Side-chain changes at a modelled interface between a nanobody and a YdhG-like protein

The target was a YdhG-like domain-containing protein from Actinomycetota. Its binding site was largely helical, with exposed hydrophobic side chains lying among acidic and basic ones.

Target sequence: MRMDKQAAALRDVLAKIDEMPDHERAMAERIHVIVTENIPEVVPKLMYGMPAYALNGKVVCFFQAASKFKTRYSTFGFEEQATLDDGAMWPTSFALTEMTAEVADRITSLVRKAVS

Starting nanobody: EVQLVESGGGVVQPGGSLRLSCAASGFTFSDYAMYWYRQAAGIERELIAAITSSGLKVYVDSVKGRFTISRDNSENTMYLQMNSLRAEDTGLYYCARYNRSRDGFGEVTLDNFSWGQGTLVTVSS

This is the structural model for those sequences.
């Protein structure tokens, strides 16, 4: 991706976070910080209007706001390339209602594992 | 009526510093993310930094470590501290505010922003 295209994609992610209701915006901002700090090469972009985070052109994880997608909880989820394998079955999507310190720590651990 | 007025541009030598200001009116400044864009001659405007309503600061790679965005919500003003300036930093610097879509699925384009008239920064020896 060219530099100007990455800047435009970042703009789009920030604009969509900006439009979220306060509670969801706070969660999306915290996730943005966690992901970009723990995956320095990650490229923020929109996926179906959702903040998403791509590495080597493939989305690793995303945040789906409850209010925009008319669901009873927001979602933090992972795509196929996330290395979260744990036996024959493992979670790839998480319901999110509040960004506590414990939740943020769990997300940090998952994000680090997803790209390790 | 959203009004954004940039100031602080000028001529500076490479390695020098400038501080830009963006005075905002016509909206509840503290509720909005604010953006700095740069436009070099013959090139489309490009994002260089943003600051969210909560104060989260985001930069493109080319300015990380050299530029610092900030805001003072009591003065309805956003700032850009530019250090270690280079010739490629020359251009018009615009502040901007995103005009939020209500359905959440609207495309983000430069037409969806409110803009100031820009302040010129020239970095030359």

All complexes were modelled and all binding outcomes predicted, with nothing measured. Numbering runs sequentially along each chain rather than by an antibody scheme.

Initially, the binder's second complementarity-determining region (CDR2) lay against target Leu10, Leu14, Glu29 and Val33. CDR1 met Asp18, while CDR3 followed the helix from Arg11 to Glu19 and reached Lys68. Every change was made in the binder, starting from the best design so far.

1. Ser101Lys replaced a CDR3 serine whose side chain and backbone both hydrogen-bonded to target Glu19. Versus the starting design, the mutant was predicted to bind about equally well, and it was not kept. Lys101 retained only the backbone bond, suggesting that the serine hydroxyl was dispensable.

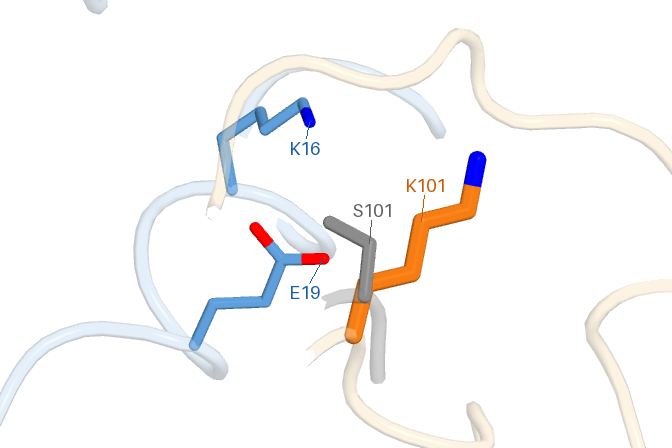
Ser101Lys beside target Lys16 and Glu19, with the old side chain in gray, the new in orange and target residues in blue. Throughout, dashed lines are the polar contacts of just the one model drawn; a bond that most other predictions lack is treated as absent in the text.

2. Tyr98His/Ser101Asn altered two CDR3 residues that hydrogen-bonded to target Glu19, with Tyr98 also resting against target Ala15. The pair was expected to lower affinity and was discarded. Asn101 preserved both of the serine's bonds, whereas His98 kept its packing but lost its hydrogen bond. The smaller, more polar ring may have suited the helix less well, although the changes were not separated.

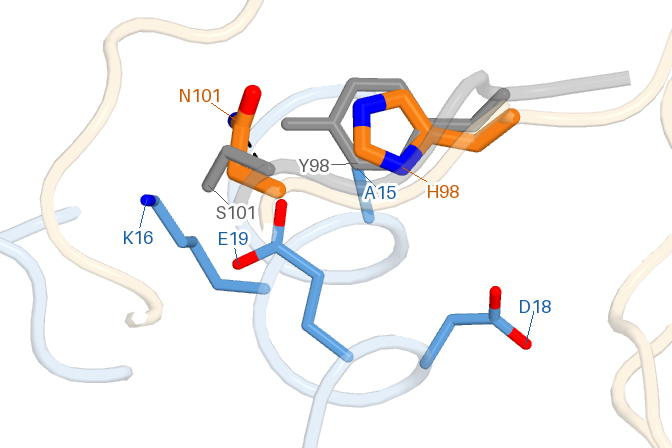
Tyr98His/Ser101Asn with target Ala15, Lys16, Asp18 and Glu19.

3. Tyr32Thr/Arg100Lys changed a CDR1 tyrosine that grazed target Asp18 and a CDR3 arginine that formed a salt bridge with it. The modelled grip loosened, so the starting design stood. Thr32 remained peripheral, and Lys100 bonded to the Asp18 backbone without forming the bridge. Positive charge alone was probably a poor substitute for arginine's reach and forked guanidinium group.

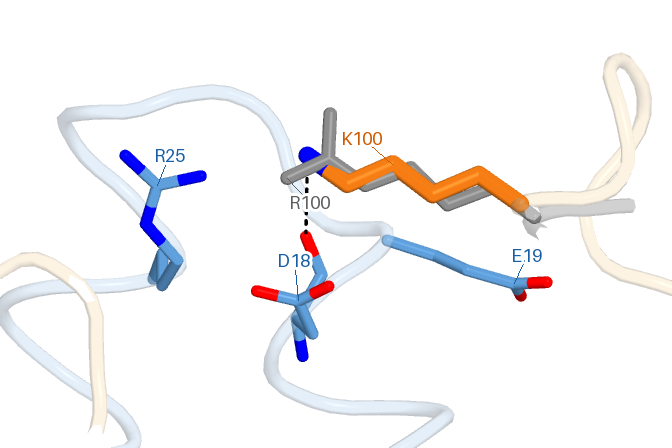
Arg100Lys with target Asp18, Glu19 and Arg25.

4. Val58Ile/Ser101Tyr enlarged a CDR2 valine lying against target Leu10 and Leu14 and replaced the serine bonded to target Glu19. The pair strengthened the predicted interaction and was carried forward. Ile58 met the same leucines, and Tyr101 kept only the backbone bond. Binder Tyr35 and Leu110 gained contacts with target Leu14 and Arg11, respectively. Fuller hydrophobic packing was a plausible cause, but neither change could be credited alone.

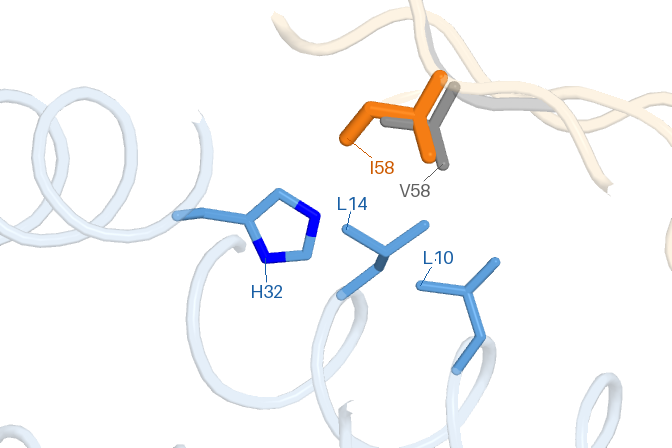
Val58Ile with target Leu10, Leu14 and His32.

5. Tyr32Asn/Leu56Trp replaced the tyrosine at the edge of target Asp18 and a CDR2 leucine touching target Glu29 and Val33. The calculations placed the mutant above the best design so far, and both changes were kept. Asn32 made no lasting contact, while Trp56 covered target Arg30 and Val33, a surface that may have suited a broad ring. Contacts also shifted elsewhere: binder Tyr35 gained a hydrogen bond to target Asp18 as binder Ala33 lost its own.

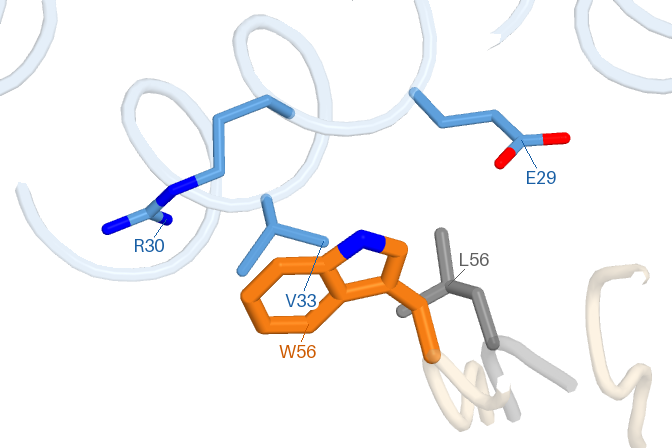
Leu56Trp with target Glu29, Arg30 and Val33.

6. Tyr35Leu removed the CDR1 ring that now touched target Leu14 and bonded to Asp18. Versus the best design so far, the mutant was predicted to bind far worse and was rejected. No reliable binding arrangement emerged, so its contacts could not be assessed. A short, branched leucine may have fitted poorly in the space the tyrosine had spanned.

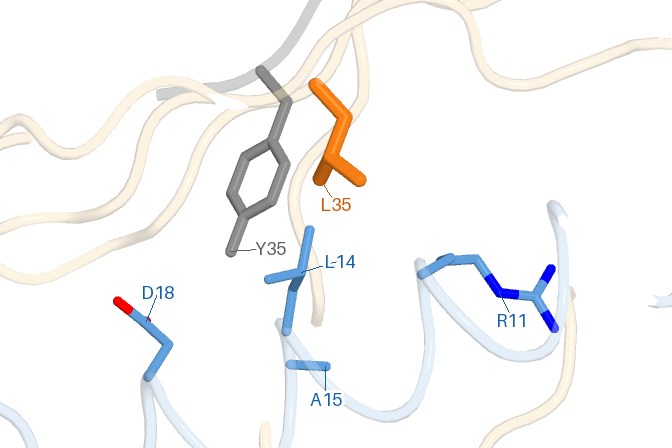
Tyr35Leu with target Arg11, Leu14, Ala15 and Asp18.

7. Arg100Tyr/Arg102Tyr exchanged two CDR3 arginines, the first bridged to target Asp18 and the second only brushing Glu19. These changes were expected to lower affinity sharply and were dropped. Tyr100 lay against Glu19 but no longer held Asp18, and Tyr102 found no consistent partner. Losing the salt bridge and positive charge beside an acidic patch was the likely cost.

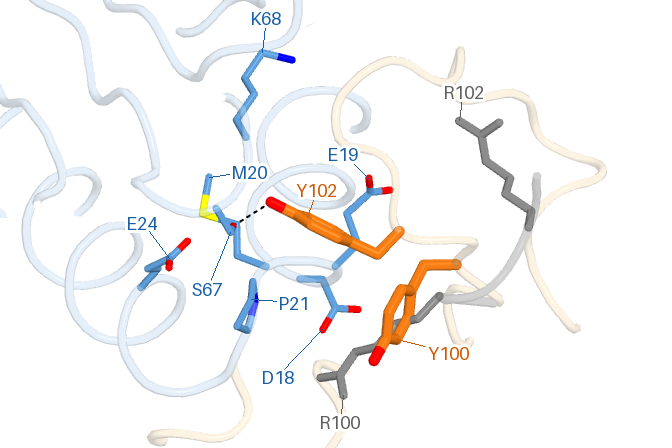
Arg100Tyr/Arg102Tyr with target residues including Asp18, Glu19, Glu24 and Lys68.

8. Tyr98Trp enlarged a CDR3 ring that touched target Ala15, Asp18 and Glu19 and hydrogen-bonded to the last. The computed grip neither tightened nor loosened appreciably, and tyrosine was retained. Trp98 contacted only Ala15, but the backbones of binder Ala33 and Tyr101 gained bonds to Asp18 and Glu19, respectively, perhaps offsetting the loss.

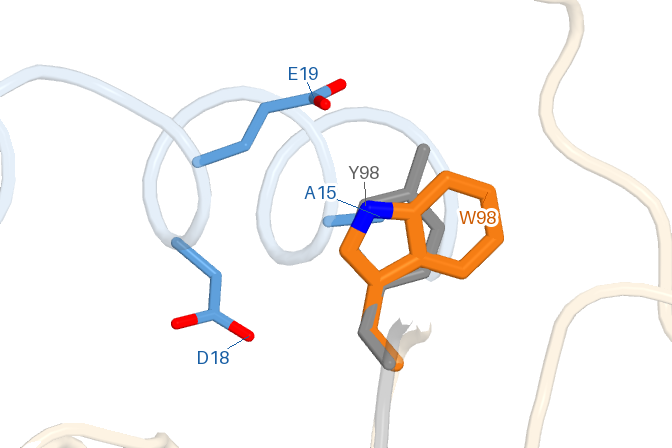
Tyr98Trp with target Ala15, Asp18 and Glu19.

9. Trp56Leu/Phe113Trp reverted the tryptophan over target Arg30 and Val33 and enlarged a CDR3 phenylalanine against target Arg11. The combination greatly weakened the predicted interaction and was set aside. The complex was too uncertain to explain why. Since earlier designs had accommodated Leu56, crowding by Trp113 may have compounded the loss of the ring at position 56.

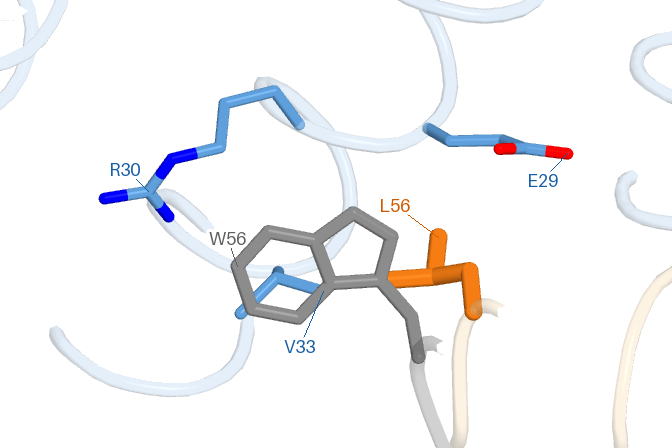
Trp56Leu with target Glu29, Arg30 and Val33.

10. Arg100Tyr/Phe113Tyr replaced the arginine paired with target Asp18 and added a hydroxyl to the ring against target Arg11. Prediction put this mutant far below the best design so far, and it was not kept. It had no dependable placement on the target. Removal of the salt bridge probably contributed, as in mutant 7, leaving the effect of Tyr113 unresolved.

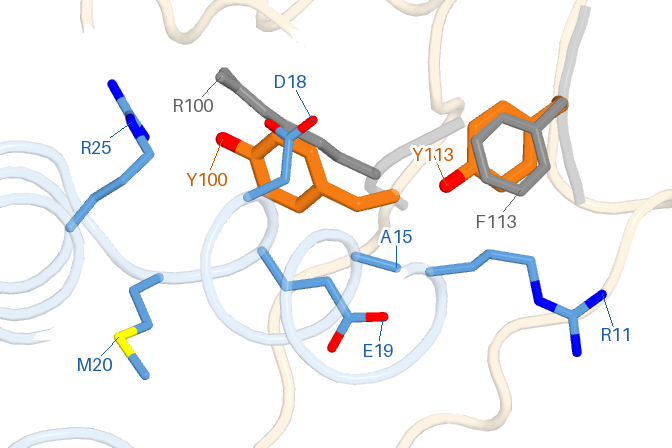
Arg100Tyr/Phe113Tyr laid onto the earlier design's pose, with target residues including Arg11, Asp18 and Glu19.

11. Thr52Tyr/Tyr98Lys changed a CDR2 threonine against target Glu29 and the ring over target Ala15, Asp18 and Glu19. Relative to the best design so far, predicted binding was much worse, and the mutant was discarded. Its contacts could not be established. Added bulk at position 52 or lost aromatic packing at 98 could have been responsible.

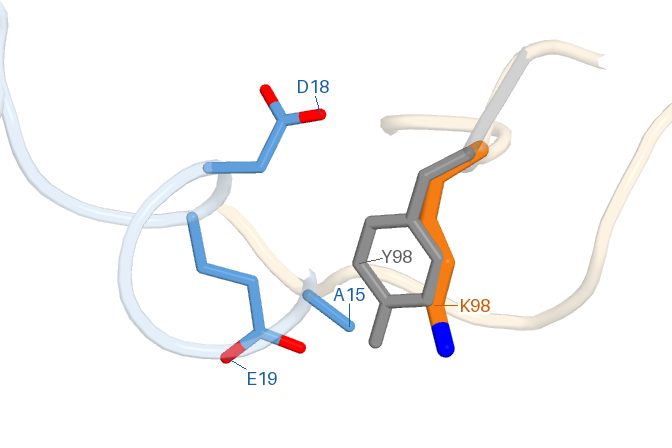
Tyr98Lys laid onto the earlier design's pose, with target Ala15, Asp18 and Glu19.

12. Asp31Gly/Ala50Arg altered a CDR1 aspartate that skimmed target Arg25 and a CDR2 alanine just within reach of target Leu14. The pair was expected to reduce affinity greatly and was rejected. Modelling gave no trustworthy complex. A long, charged arginine may have been hard to accommodate beside the leucine, although added flexibility from glycine could not be excluded.

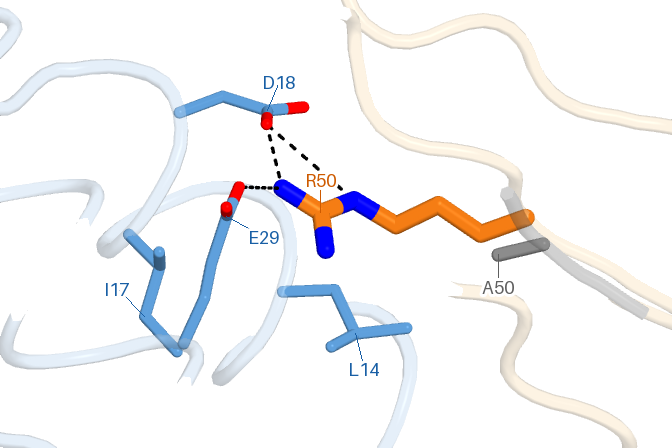
Ala50Arg with target Leu14, Ile17, Asp18 and Glu29.

13. Ser53Thr/Arg100Pro replaced a CDR2 serine in marginal contact with target Arg25 and Glu29, along with the arginine holding target Asp18. The modelled grip loosened, and neither change was retained. Thr53 hydrogen-bonded to Arg25, but Pro100 touched only target Glu19, and binder Tyr98 also lost contact with Asp18. The new bond apparently failed to compensate for the missing salt bridge.

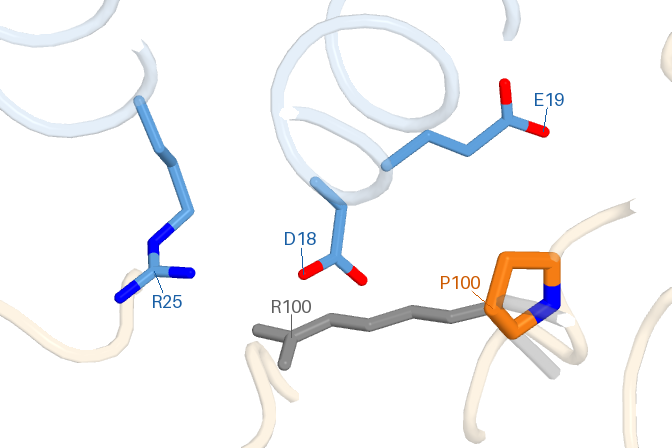
Arg100Pro with target Asp18, Glu19 and Arg25.

14. Ala33Phe introduced a ring in CDR1, where alanine by now scarcely reached target Asp18. This change strengthened the predicted interaction and was adopted. Phe33 nestled among target Leu14, Ile17, Asp18, Arg25 and Glu29. Binder Ser53 gained hydrogen bonds to Arg25 and Glu29, and the Ser54 backbone bonded to Glu29. The ring probably filled vacant space between the helices and helped to seat CDR2.

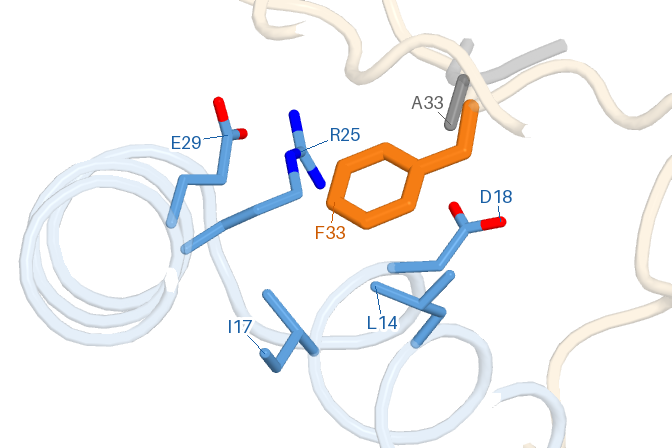
Ala33Phe with target Leu14, Ile17, Asp18, Arg25 and Glu29.

15. Phe33Ser exchanged that ring, lodged between the target helices, for a small polar side chain. The calculations placed the mutant below the best design so far, so phenylalanine stayed. Ser33 merely grazed target Asp18 and Glu29, and the newly gained CDR2 bonds to Glu29 disappeared, supporting the inference that filling this space mattered.

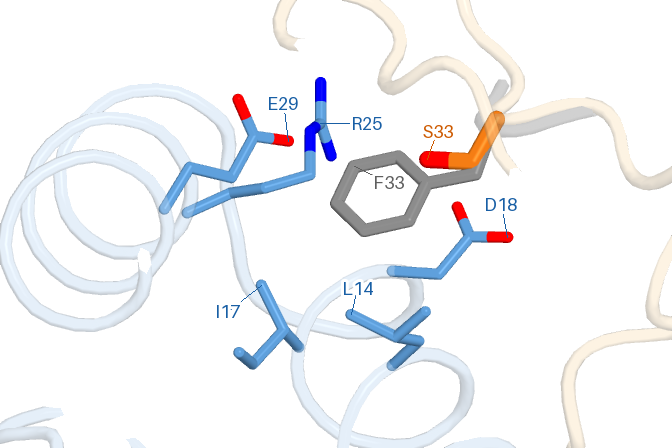
Phe33Ser with target Leu14, Ile17, Asp18, Arg25 and Glu29.

16. Asp31Tyr/Tyr35Met changed the CDR1 aspartate near target Arg25 and the tyrosine engaging target Leu14 and Asp18. Versus the best design so far, the mutant was predicted to bind about equally well and was not adopted. Tyr31 stayed peripheral, while Met35 kept the Leu14 contact without the Asp18 bond. Flexible methionine may have fitted where leucine had not, although Phe33 and Tyr31 were also present this time.

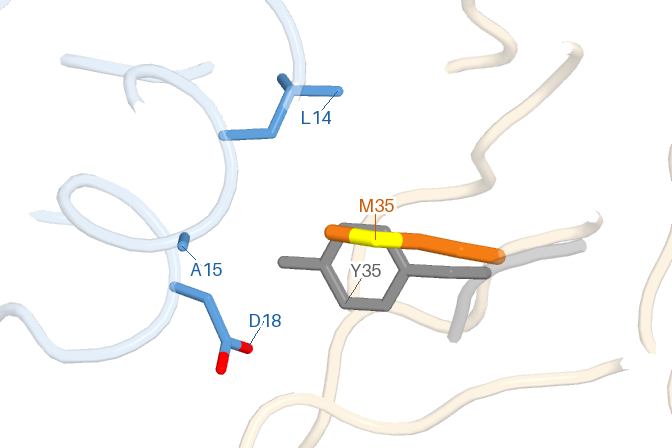
Tyr35Met with target Leu14, Ala15 and Asp18.

The best design overall was mutant 14, carrying Tyr32Asn/Ala33Phe/Leu56Trp/Val58Ile/Ser101Tyr. It was predicted to bind far better than the starting nanobody, and its interface was modelled with confidence.

Final sequence: EVQLVESGGGVVQPGGSLRLSCAASGFTFSDNFMYWYRQAAGIERELIAAITSSGWKIYVDSVKGRFTISRDNSENTMYLQMNSLRAEDTGLYYCARYNRYRDGFGEVTLDNFSWGQGTLVTVSS

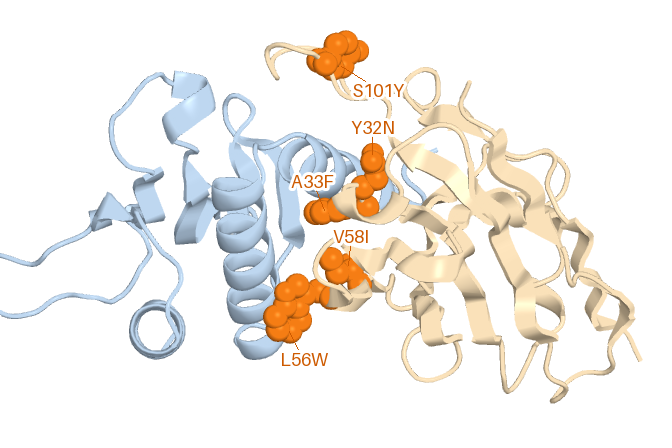
The final complex, with the target in pale blue, the binder in pale orange and side chains that differ from the start as orange spheres.

The predictions favored a binder that covered the target's hydrophobic surface while pairing with the acidic residues around it. The clearest preference was for phenylalanine at binder position 33, against target Leu14 and Ile17. Tryptophan at 56 and isoleucine at 58 extended the packing, although each arrived with a second change. Binder Arg100 paired with target Asp18, and small hydroxyl-bearing residues at 52 to 54 bonded to target Glu29. Position 98 accepted a large aromatic ring, position 35 accepted tyrosine or, in one setting, methionine, and position 101 tolerated varied side chains, probably because it bonded through its backbone.

The predictions disfavored a small residue at 33, leucine at 35 and every mutant lacking Arg100. Arginine at 50, tyrosine at 52, histidine or lysine at 98 and replacements for Phe113 also warranted caution, though that evidence came only from paired changes.